# Designing a minibinder for a Sphingobacteriales nucleotidyltransferase domain

The target is a nucleotidyltransferase domain-containing protein from Sphingobacteriales.

Target sequence: MEARRKQILQWLKSILDKHLGNTYRAFVFGSQANFSNLKHADIDLGILSDMPITSIQLMQINDAIEELPMLYNIDIIDFNLVDAKFRSIALQNIEWI

Starting binder: PSEFEELEKLREEYKKEGYAEIAEDIVEALKKAFEKGLTKEEVYEILLSIKEKFLKEKKASPSYVYALEKIVQQFYKPFLRLLRRKKAQ

Folding the sequences together gives this model.
């Protein structure tokens, strides 16, 4: 499980690099209890960038993620869109990828 | 089971979370789009249109914007899987 999780995060990083370049930071955040309707844990992936992710970028990232050989549900959250209270709480316990 | 089973399950989940109206609009639109053979690009634009409709109907707090963005992504994924299965036939 730990080795599989690291592999998945590496795949996600590669997809994000391809579509967002090198001007962003990404991290896993949030509670594992959210969307626990699958056997495997969902991953909430937060993005910090100077500019909001465009709708086309987000579509392309989601398309690429769905091509990965996995069953995990991955949410991409642009932290430019969350409120300050949510952001401050979420950033206290994250895993940078 | 229905070919739309994933979409219908997700609708019921969001209905329990208080997002019944947008979830129902999305599922209705996705079923029609699938039957009409719309492209994934056309479908994504429909989802964004539905999202904007709901953002304009209420004063959009950042938390609400976050919730609707998540909902769009969550419905887009099972639709992509549905398209992939259709192409495999």
């Amino acid at each position: 499980m730990e080795a599989r999780r690291k592999q998945i995060l590496q795949w996600l990083k590669s997809i994000l690099d391809k579509h967002l370049g090198n001007t962003y930071r990404a991290f896993v955040f949030g509670s594992q209890a959210n969307f626990s309707n699958l056997k495997h844990a969902d991953i909430d992936l937060g993005i910090l960038s100077d500019m909001p992710i465009t709708s086309i970028q987000l579509m392309q990232i989601n398309d690429a993620i769905e091509e990965l050989p996995m069953l995990y549900n991955i949410d991409i959250i642009d932290f430019n869109l969350v409120d300050a209270k949510f952001r401050s709480i979420a950033l206290q316990n994250i895993e940078w990828i | 089971p229905s070919e739309f089973e994933e979409l219908e399950k997700l609708r019921e989940e969001y209905k329990k979370e208080g997002y019944a109206e947008i979830a129902e609009d999305i599922v209705e639109a996705l079923k029609k789009a699938f039957e009409k053979g719309l492209t994934k690009e056309e479908v994504y634009e429909i989802l964004l249109s539905i999202k904007e409709k709901f953002l304009k109907e209420k004063k959009a707090s950042p938390s609400y914007v976050y919730a609707l963005e998540k909902i769009v992504q969550q419905f887009y994924k099972p639709f992509l899987r549905l398209l992939r299965r259709k192409k495999a036939q």

Every structure and binding outcome here is computed rather than measured.

## Along helices 3 and 4

Step 1. The starting binder is the current lead. Its Y44, on helix 3, rests on target S55 and M59, and its L80, on helix 4, on target D63 and E66. Does Y44I+L80R hold the target more firmly?

Prediction: No, far less firmly, so the lead stays. The variant has no reliably modelled binding position. Losing the aromatic ring or the leucine's packing may be responsible.

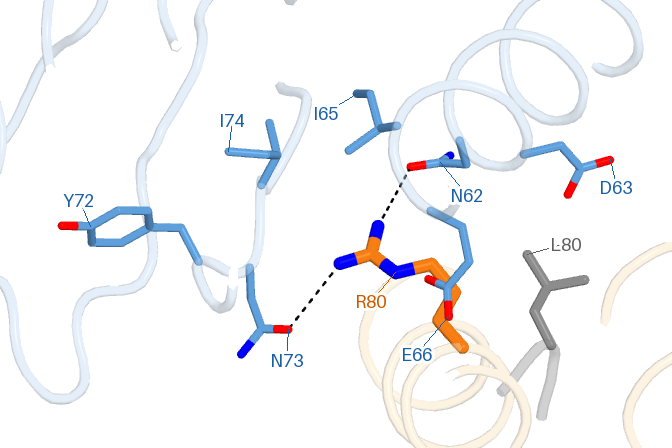
L80R near target D63 and E66, with the old side chain gray, the new one orange and target residues blue. Dashes in these pictures mark polar contacts in a single prediction; the text counts only contacts that most of the models share.

Step 2. Binder L48 on helix 3 grazes target S55. On helix 4, E69 grazes target L58 and L81, and Q74 hydrogen-bonds to target N73 and D75. Is L48E+E69M+Q74R favourable for binding?

Prediction: Yes, highly favourable, and it becomes the current lead. The binder shifts, its E48 packing on target S55, its M69 on target I77 and L81, and its R74 forming salt bridges with target D42 and D75. Binder Y66 also reaches target F29 and D44, while binder K77 loses its bridge to target D75. Matching a nonpolar side chain to a nonpolar patch and a positive one to acids probably helps, though this step cannot apportion credit.

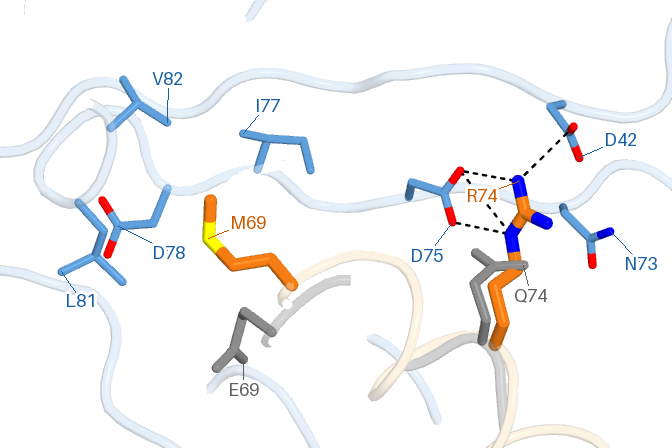
Q74R and E69M with target D42, D75, I77 and L81.

## The salt bridges

Step 3. Binder K40, on helix 3, lies against target M59 and pairs with target D63, while binder R74 bridges target D42 and D75. Is K40L+R74K a gain or a loss?

Prediction: Seemingly a large loss, and neither swap is kept. Binder L40 only brushes target M59, and binder K74 bridges to target D42 alone. Each swap removes a charge pair, which is the likely cost.

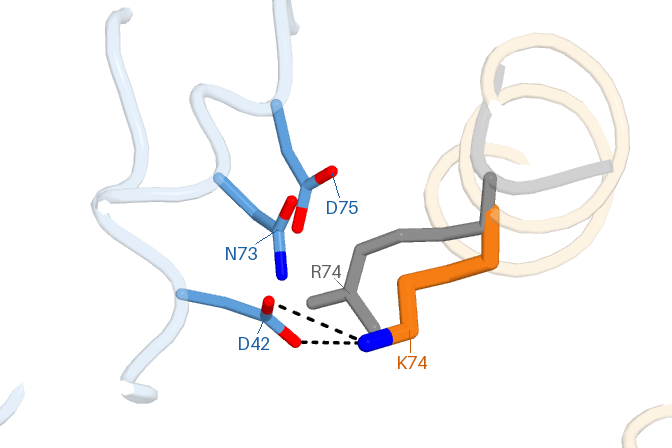
R74K beside target D42, N73 and D75.

Step 4. On helix 4, binder V65 touches target L81, and binder R84 forms a salt bridge with target E67. Does V65R+R84K bind more firmly than the current lead?

Prediction: No, less firmly, and it is dropped. Binder K84 keeps the bridge, but binder R65 leaves target L81 and scarcely reaches target D83. Binder Q73 also loses its hydrogen bond to target N62. Either loss could contribute.

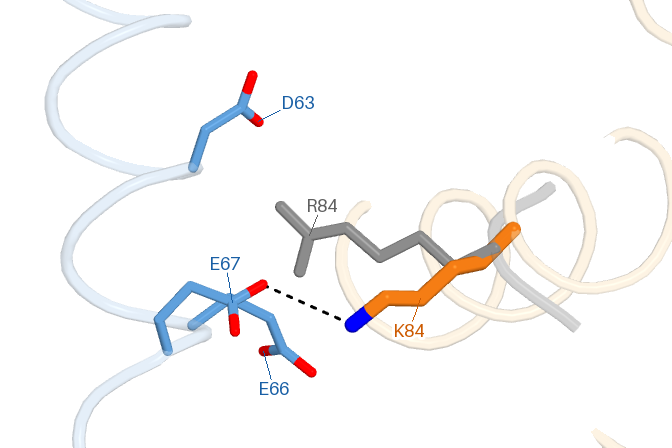
R84K near target D63, E66 and E67.

Step 5. Binder R74 pairs with the acids D42 and D75 on the target's strands. Is R74Q, on its own, a favourable swap?

Prediction: No, highly unfavourable, so arginine stays. No dependable complex emerges, even though the starting binder had glutamine here. In the current lead, a positive charge reaching both acids appears important, and a neutral amide cannot supply it.

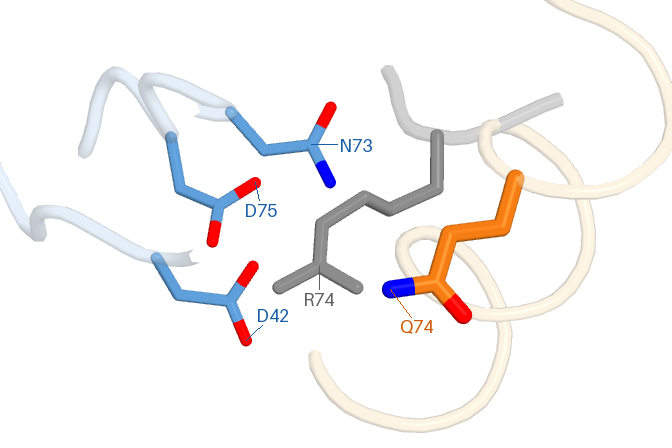
R74Q, laid onto the earlier design's pose, with target D42, N73 and D75.

## The helix 4 tyrosines and their neighbours

Step 6. Binder E45, on helix 3, hydrogen-bonds to target S55, while binder S63 has no steady partner. Binder Y76 lies on target M59, N62 and D63, hydrogen-bonding to the last. Would E45D+S63A+Y76F be a gain or a loss?

Prediction: Seemingly a large loss, leaving the lead unchanged. The binder's placement becomes uncertain. Phenylalanine lacks tyrosine's hydroxyl and aspartate is shorter than glutamate, so broken hydrogen bonds are a plausible cause.

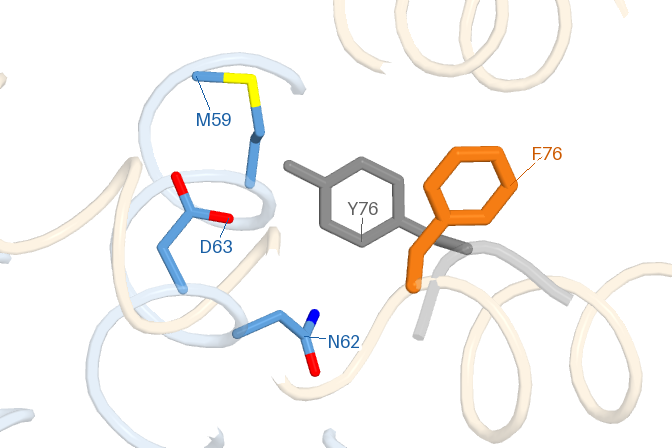
Y76F, laid onto the earlier design's pose, with target M59, N62 and D63.

Step 7. Binder E48 touches target S55, and binder M69 covers target I77 and L81. Binder Y66 sits against target F29, I77 and F86 and hydrogen-bonds to target D44. Does E48N+Y66T+M69N give a firmer hold?

Prediction: No, a far weaker one, and it is discarded. Both asparagines make only glancing contact, and binder T66 trades the ring's contacts for a hydrogen bond to the backbone of target L81. Small polar side chains probably cover this hydrophobic patch poorly.

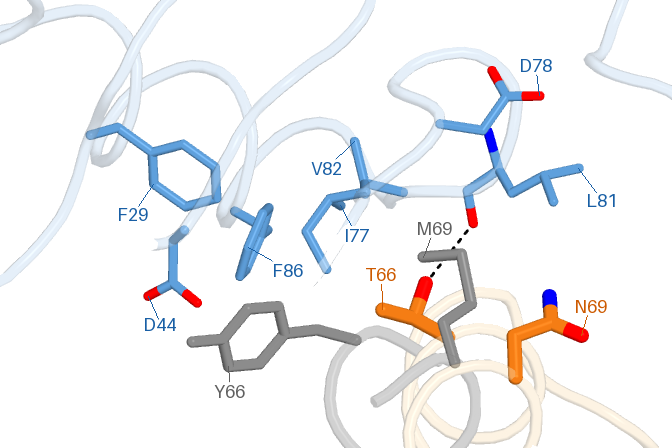
Y66T and M69N with target F29, D44, I77, L81 and F86.

Step 8. Binder Y66 contacts target F29, D44, I77 and F86. Binder Q73 touches target L58 and I76, hydrogen-bonding to the latter's backbone and to target N62. Is Y66N+Q73Y favourable?

Prediction: No, highly unfavourable, and the lead stands. No trustworthy binding arrangement is found. Asparagine may leave the aromatic patch uncovered, while tyrosine may be too bulky for the glutamine's place.

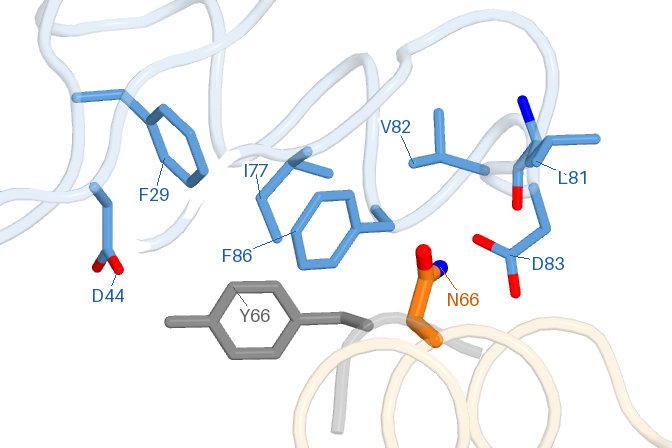
Y66N among target F29, D44, I77 and F86.

## Around target M59 and the acidic surface

Step 9. Binder K40 meets target M59 and D63, and binder K70 lies against target D75. Binder K77 touches target E66 and hydrogen-bonds to the backbone of target I74. Does K40R+K70E+K77Q amount to a gain or a loss?

Prediction: Seemingly a large loss, so none is kept. The complex cannot be modelled with confidence. Removing positive charge from helix 4 and placing an acid near target D44 and D75 probably works against this negative surface. The effect of K40R alone is unknown.

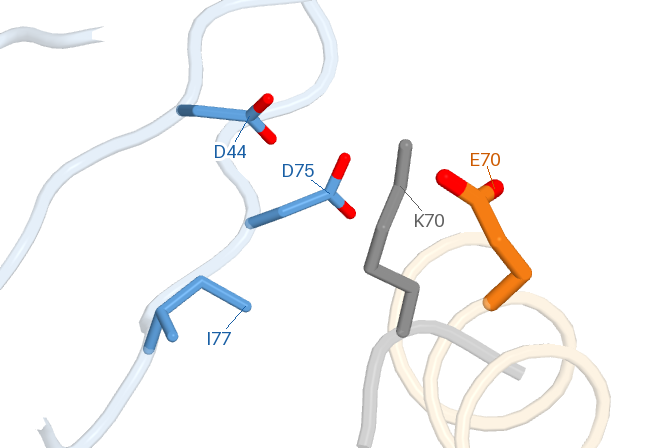
K70E, laid onto the earlier design's pose, with target D44, D75 and I77.

Step 10. Binder E41, on helix 3, leans on target M59. Does E41W leave the target more firmly bound?

Prediction: No, less firmly, so glutamate stays. The tryptophan touches target I56 as well as M59, and binder Y44 gains contact with target S55. These added contacts do not explain the decline.

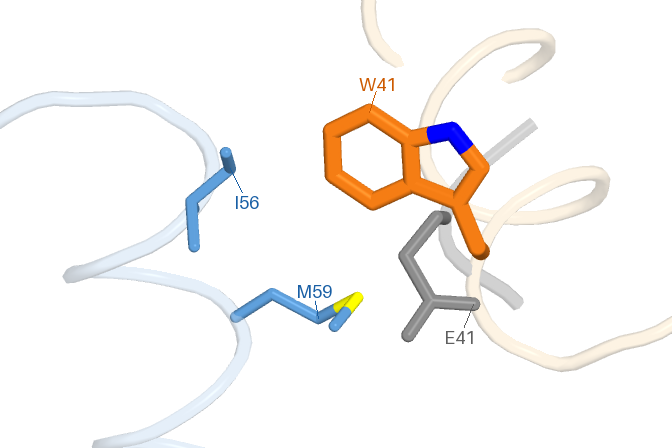
E41W beside target I56 and M59.

Step 11. Binder K40 rests on target M59 and forms a salt bridge with target D63. Is K40L favourable by itself?

Prediction: No, highly unfavourable, and lysine is retained. Leucine still touches target M59 but cannot pair with the acid. Binder Q73 also loses its bond to target N62, and binder Y76 its contact with target M59. The salt bridge may therefore steady the surrounding interface, and this swap could account for much of step 3.

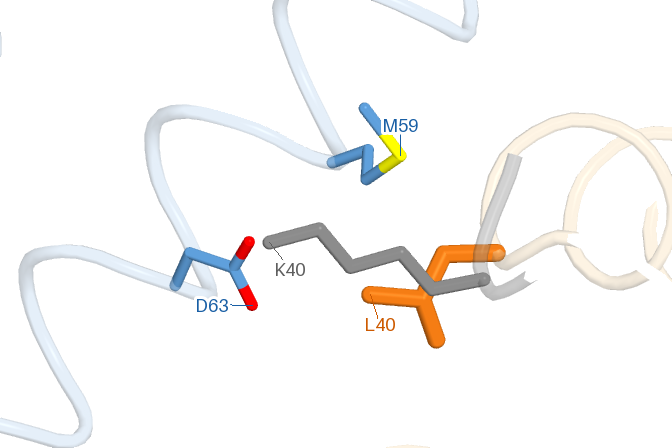
K40L beside target M59 and D63.

## The ends of the interface

Step 12. At opposite ends of helix 4, binder P62 touches target D83 and binder R84 pairs with target E67. Between them, binder R74 bridges target D42 and D75. Is P62N+R74Q+R84K a gain or a loss?

Prediction: Seemingly a large loss, and it is set aside. The binder finds no convincing position. R74Q did the same alone, so this result says little about the other swaps.

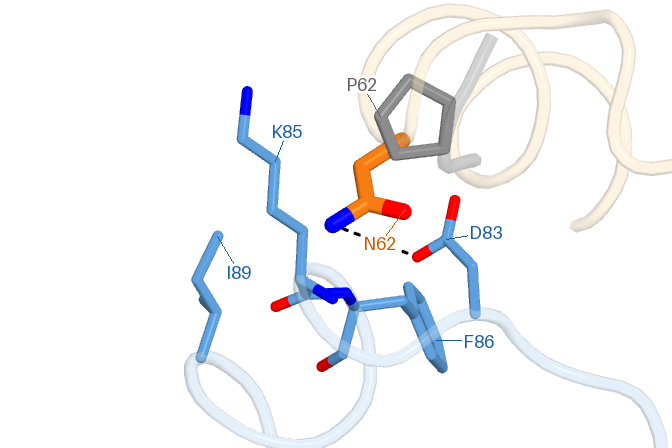
P62N near target D83, K85 and F86.

Step 13. Binder K40 contacts target M59 and D63, and binder E45 hydrogen-bonds to target S55. Does K40H+E45L grip more firmly than the current lead?

Prediction: No, far less firmly, and the lead remains. Binder H40 just skims target M59, and binder L45 has no lasting contact. Histidine is mostly uncharged at neutral pH, so the missing bridge to target D63 is again a likely factor.

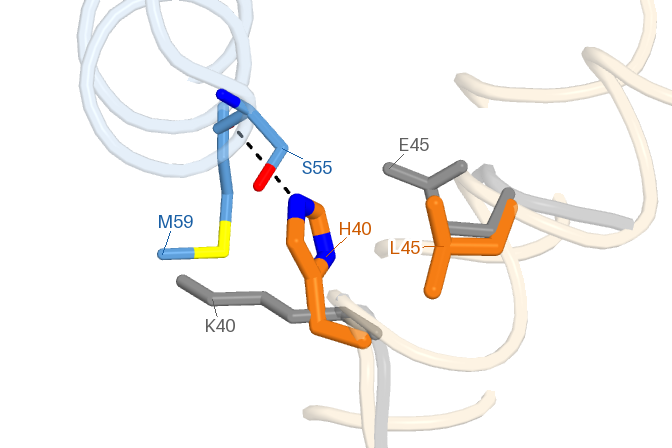
K40H and E45L with target S55 and M59, the old binder laid onto the new pose.

Step 14. Binder P62, early in helix 4, rests against target loop residue D83. Is P62S a favourable swap?

Prediction: Yes, favourable, and it joins the current lead. Serine hydrogen-bonds to both the side chain and backbone of target D83 and settles against target V82 and F86. It offers a hydroxyl and a backbone NH, both absent from proline, which probably suits this loop.

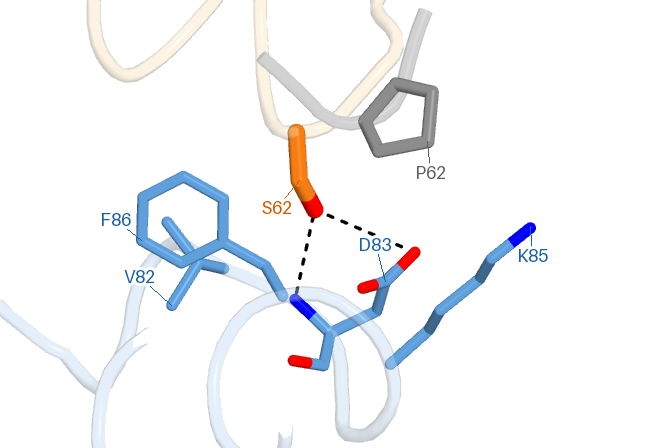
P62S with target V82, D83 and F86.

## The aromatic contacts

Step 15. Binder Y44 lies across S55, L58 and M59 on a target helix, while binder P78, within helix 4, has no steady target contact. Is Y44F+P78A a gain or a loss?

Prediction: Seemingly a gain, and both swaps are carried forward. Binder F44 keeps the same partners, suggesting the hydroxyl is dispensable, and binder K77 gains a hydrogen bond to target N73. Replacing proline with alanine may make the helix more regular, but neither swap is tested alone.

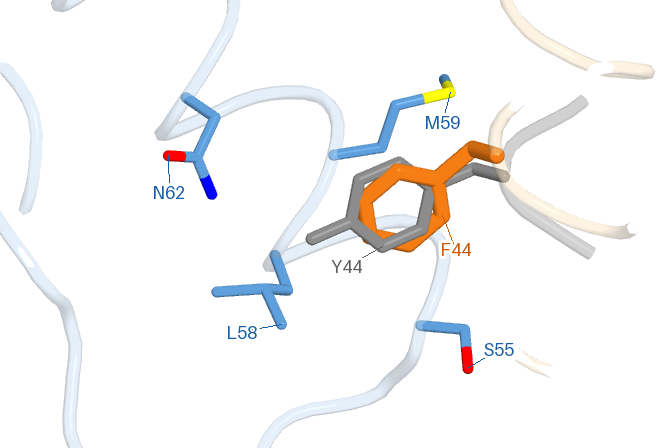
Y44F against target S55, L58 and M59.

Step 16. Binder Y66 covers target F29, I77 and F86 and hydrogen-bonds to target D44. Binder Q73 touches target L58 and hydrogen-bonds to target N62 and the backbone of target I76. Does Y66F+Q73E bind more firmly?

Prediction: No, far less firmly, and it is not adopted. Binder F66 keeps the hydrophobic contacts but loses target D44. Binder E73 keeps the backbone bond but loses target N62 and brings negative charge close to target D75. Lost hydrogen bonds and repulsion may both contribute.

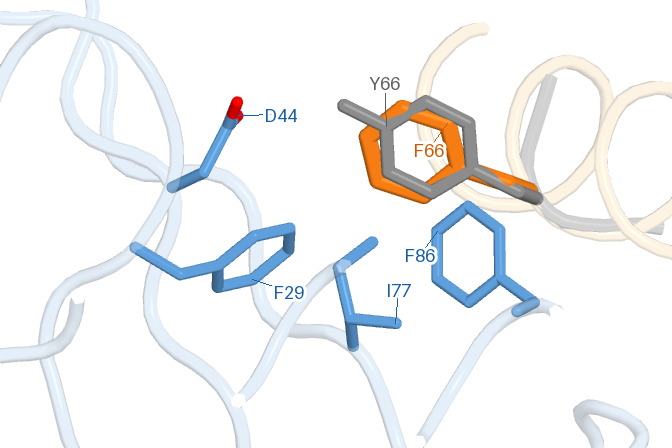
Y66F among target F29, D44, I77 and F86.

## The whole interface

The best design carries Y44F+L48E+P62S+E69M+Q74R+P78A and is predicted to bind far better than the start.

Final binder: PSEFEELEKLREEYKKEGYAEIAEDIVEALKKAFEKGLTKEEVFEILESIKEKFLKEKKASSSYVYALMKIVQRFYKAFLRLLRRKKAQ

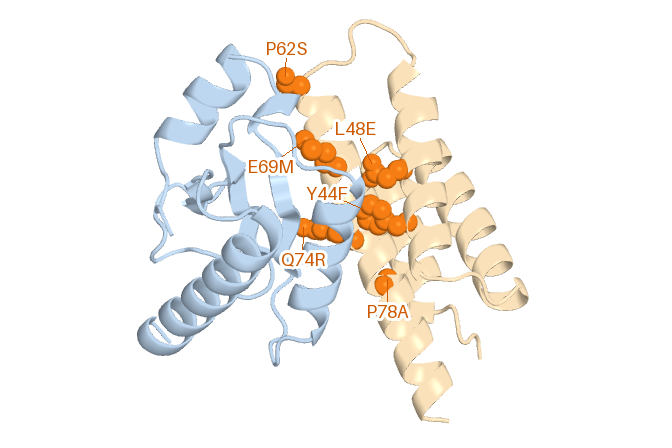
The final complex, with the target pale blue, the binder pale orange and side chains that differ from the start as orange spheres.

The predictions favour positive side chains facing this target's acids. Single swaps give the clearest support to binder K40, opposite target D63, and binder R74, reaching target D42 and D75. Binder K70, R81 and R84 extend the pattern to target D44, E66 and E67.

They also favour covering the hydrophobic patches, with an aromatic ring at binder position 44 over target L58 and M59, tyrosine at binder position 66 against target F29, I77 and F86, and methionine at binder position 69 over target I77 and L81. Hydrogen bonds come from a small donor, binder S62, at target D83, and from binder Y66, Q73 and Y76 at target D44, N62 and D63 respectively. Of these choices, only the serine is tested on its own.

The predictions argue against neutral replacements at binder positions 40 and 74 and against tryptophan at 41. More tentatively, they discourage acids at binder positions 70 and 73, small polar residues at 66 and 69, and proline at 78.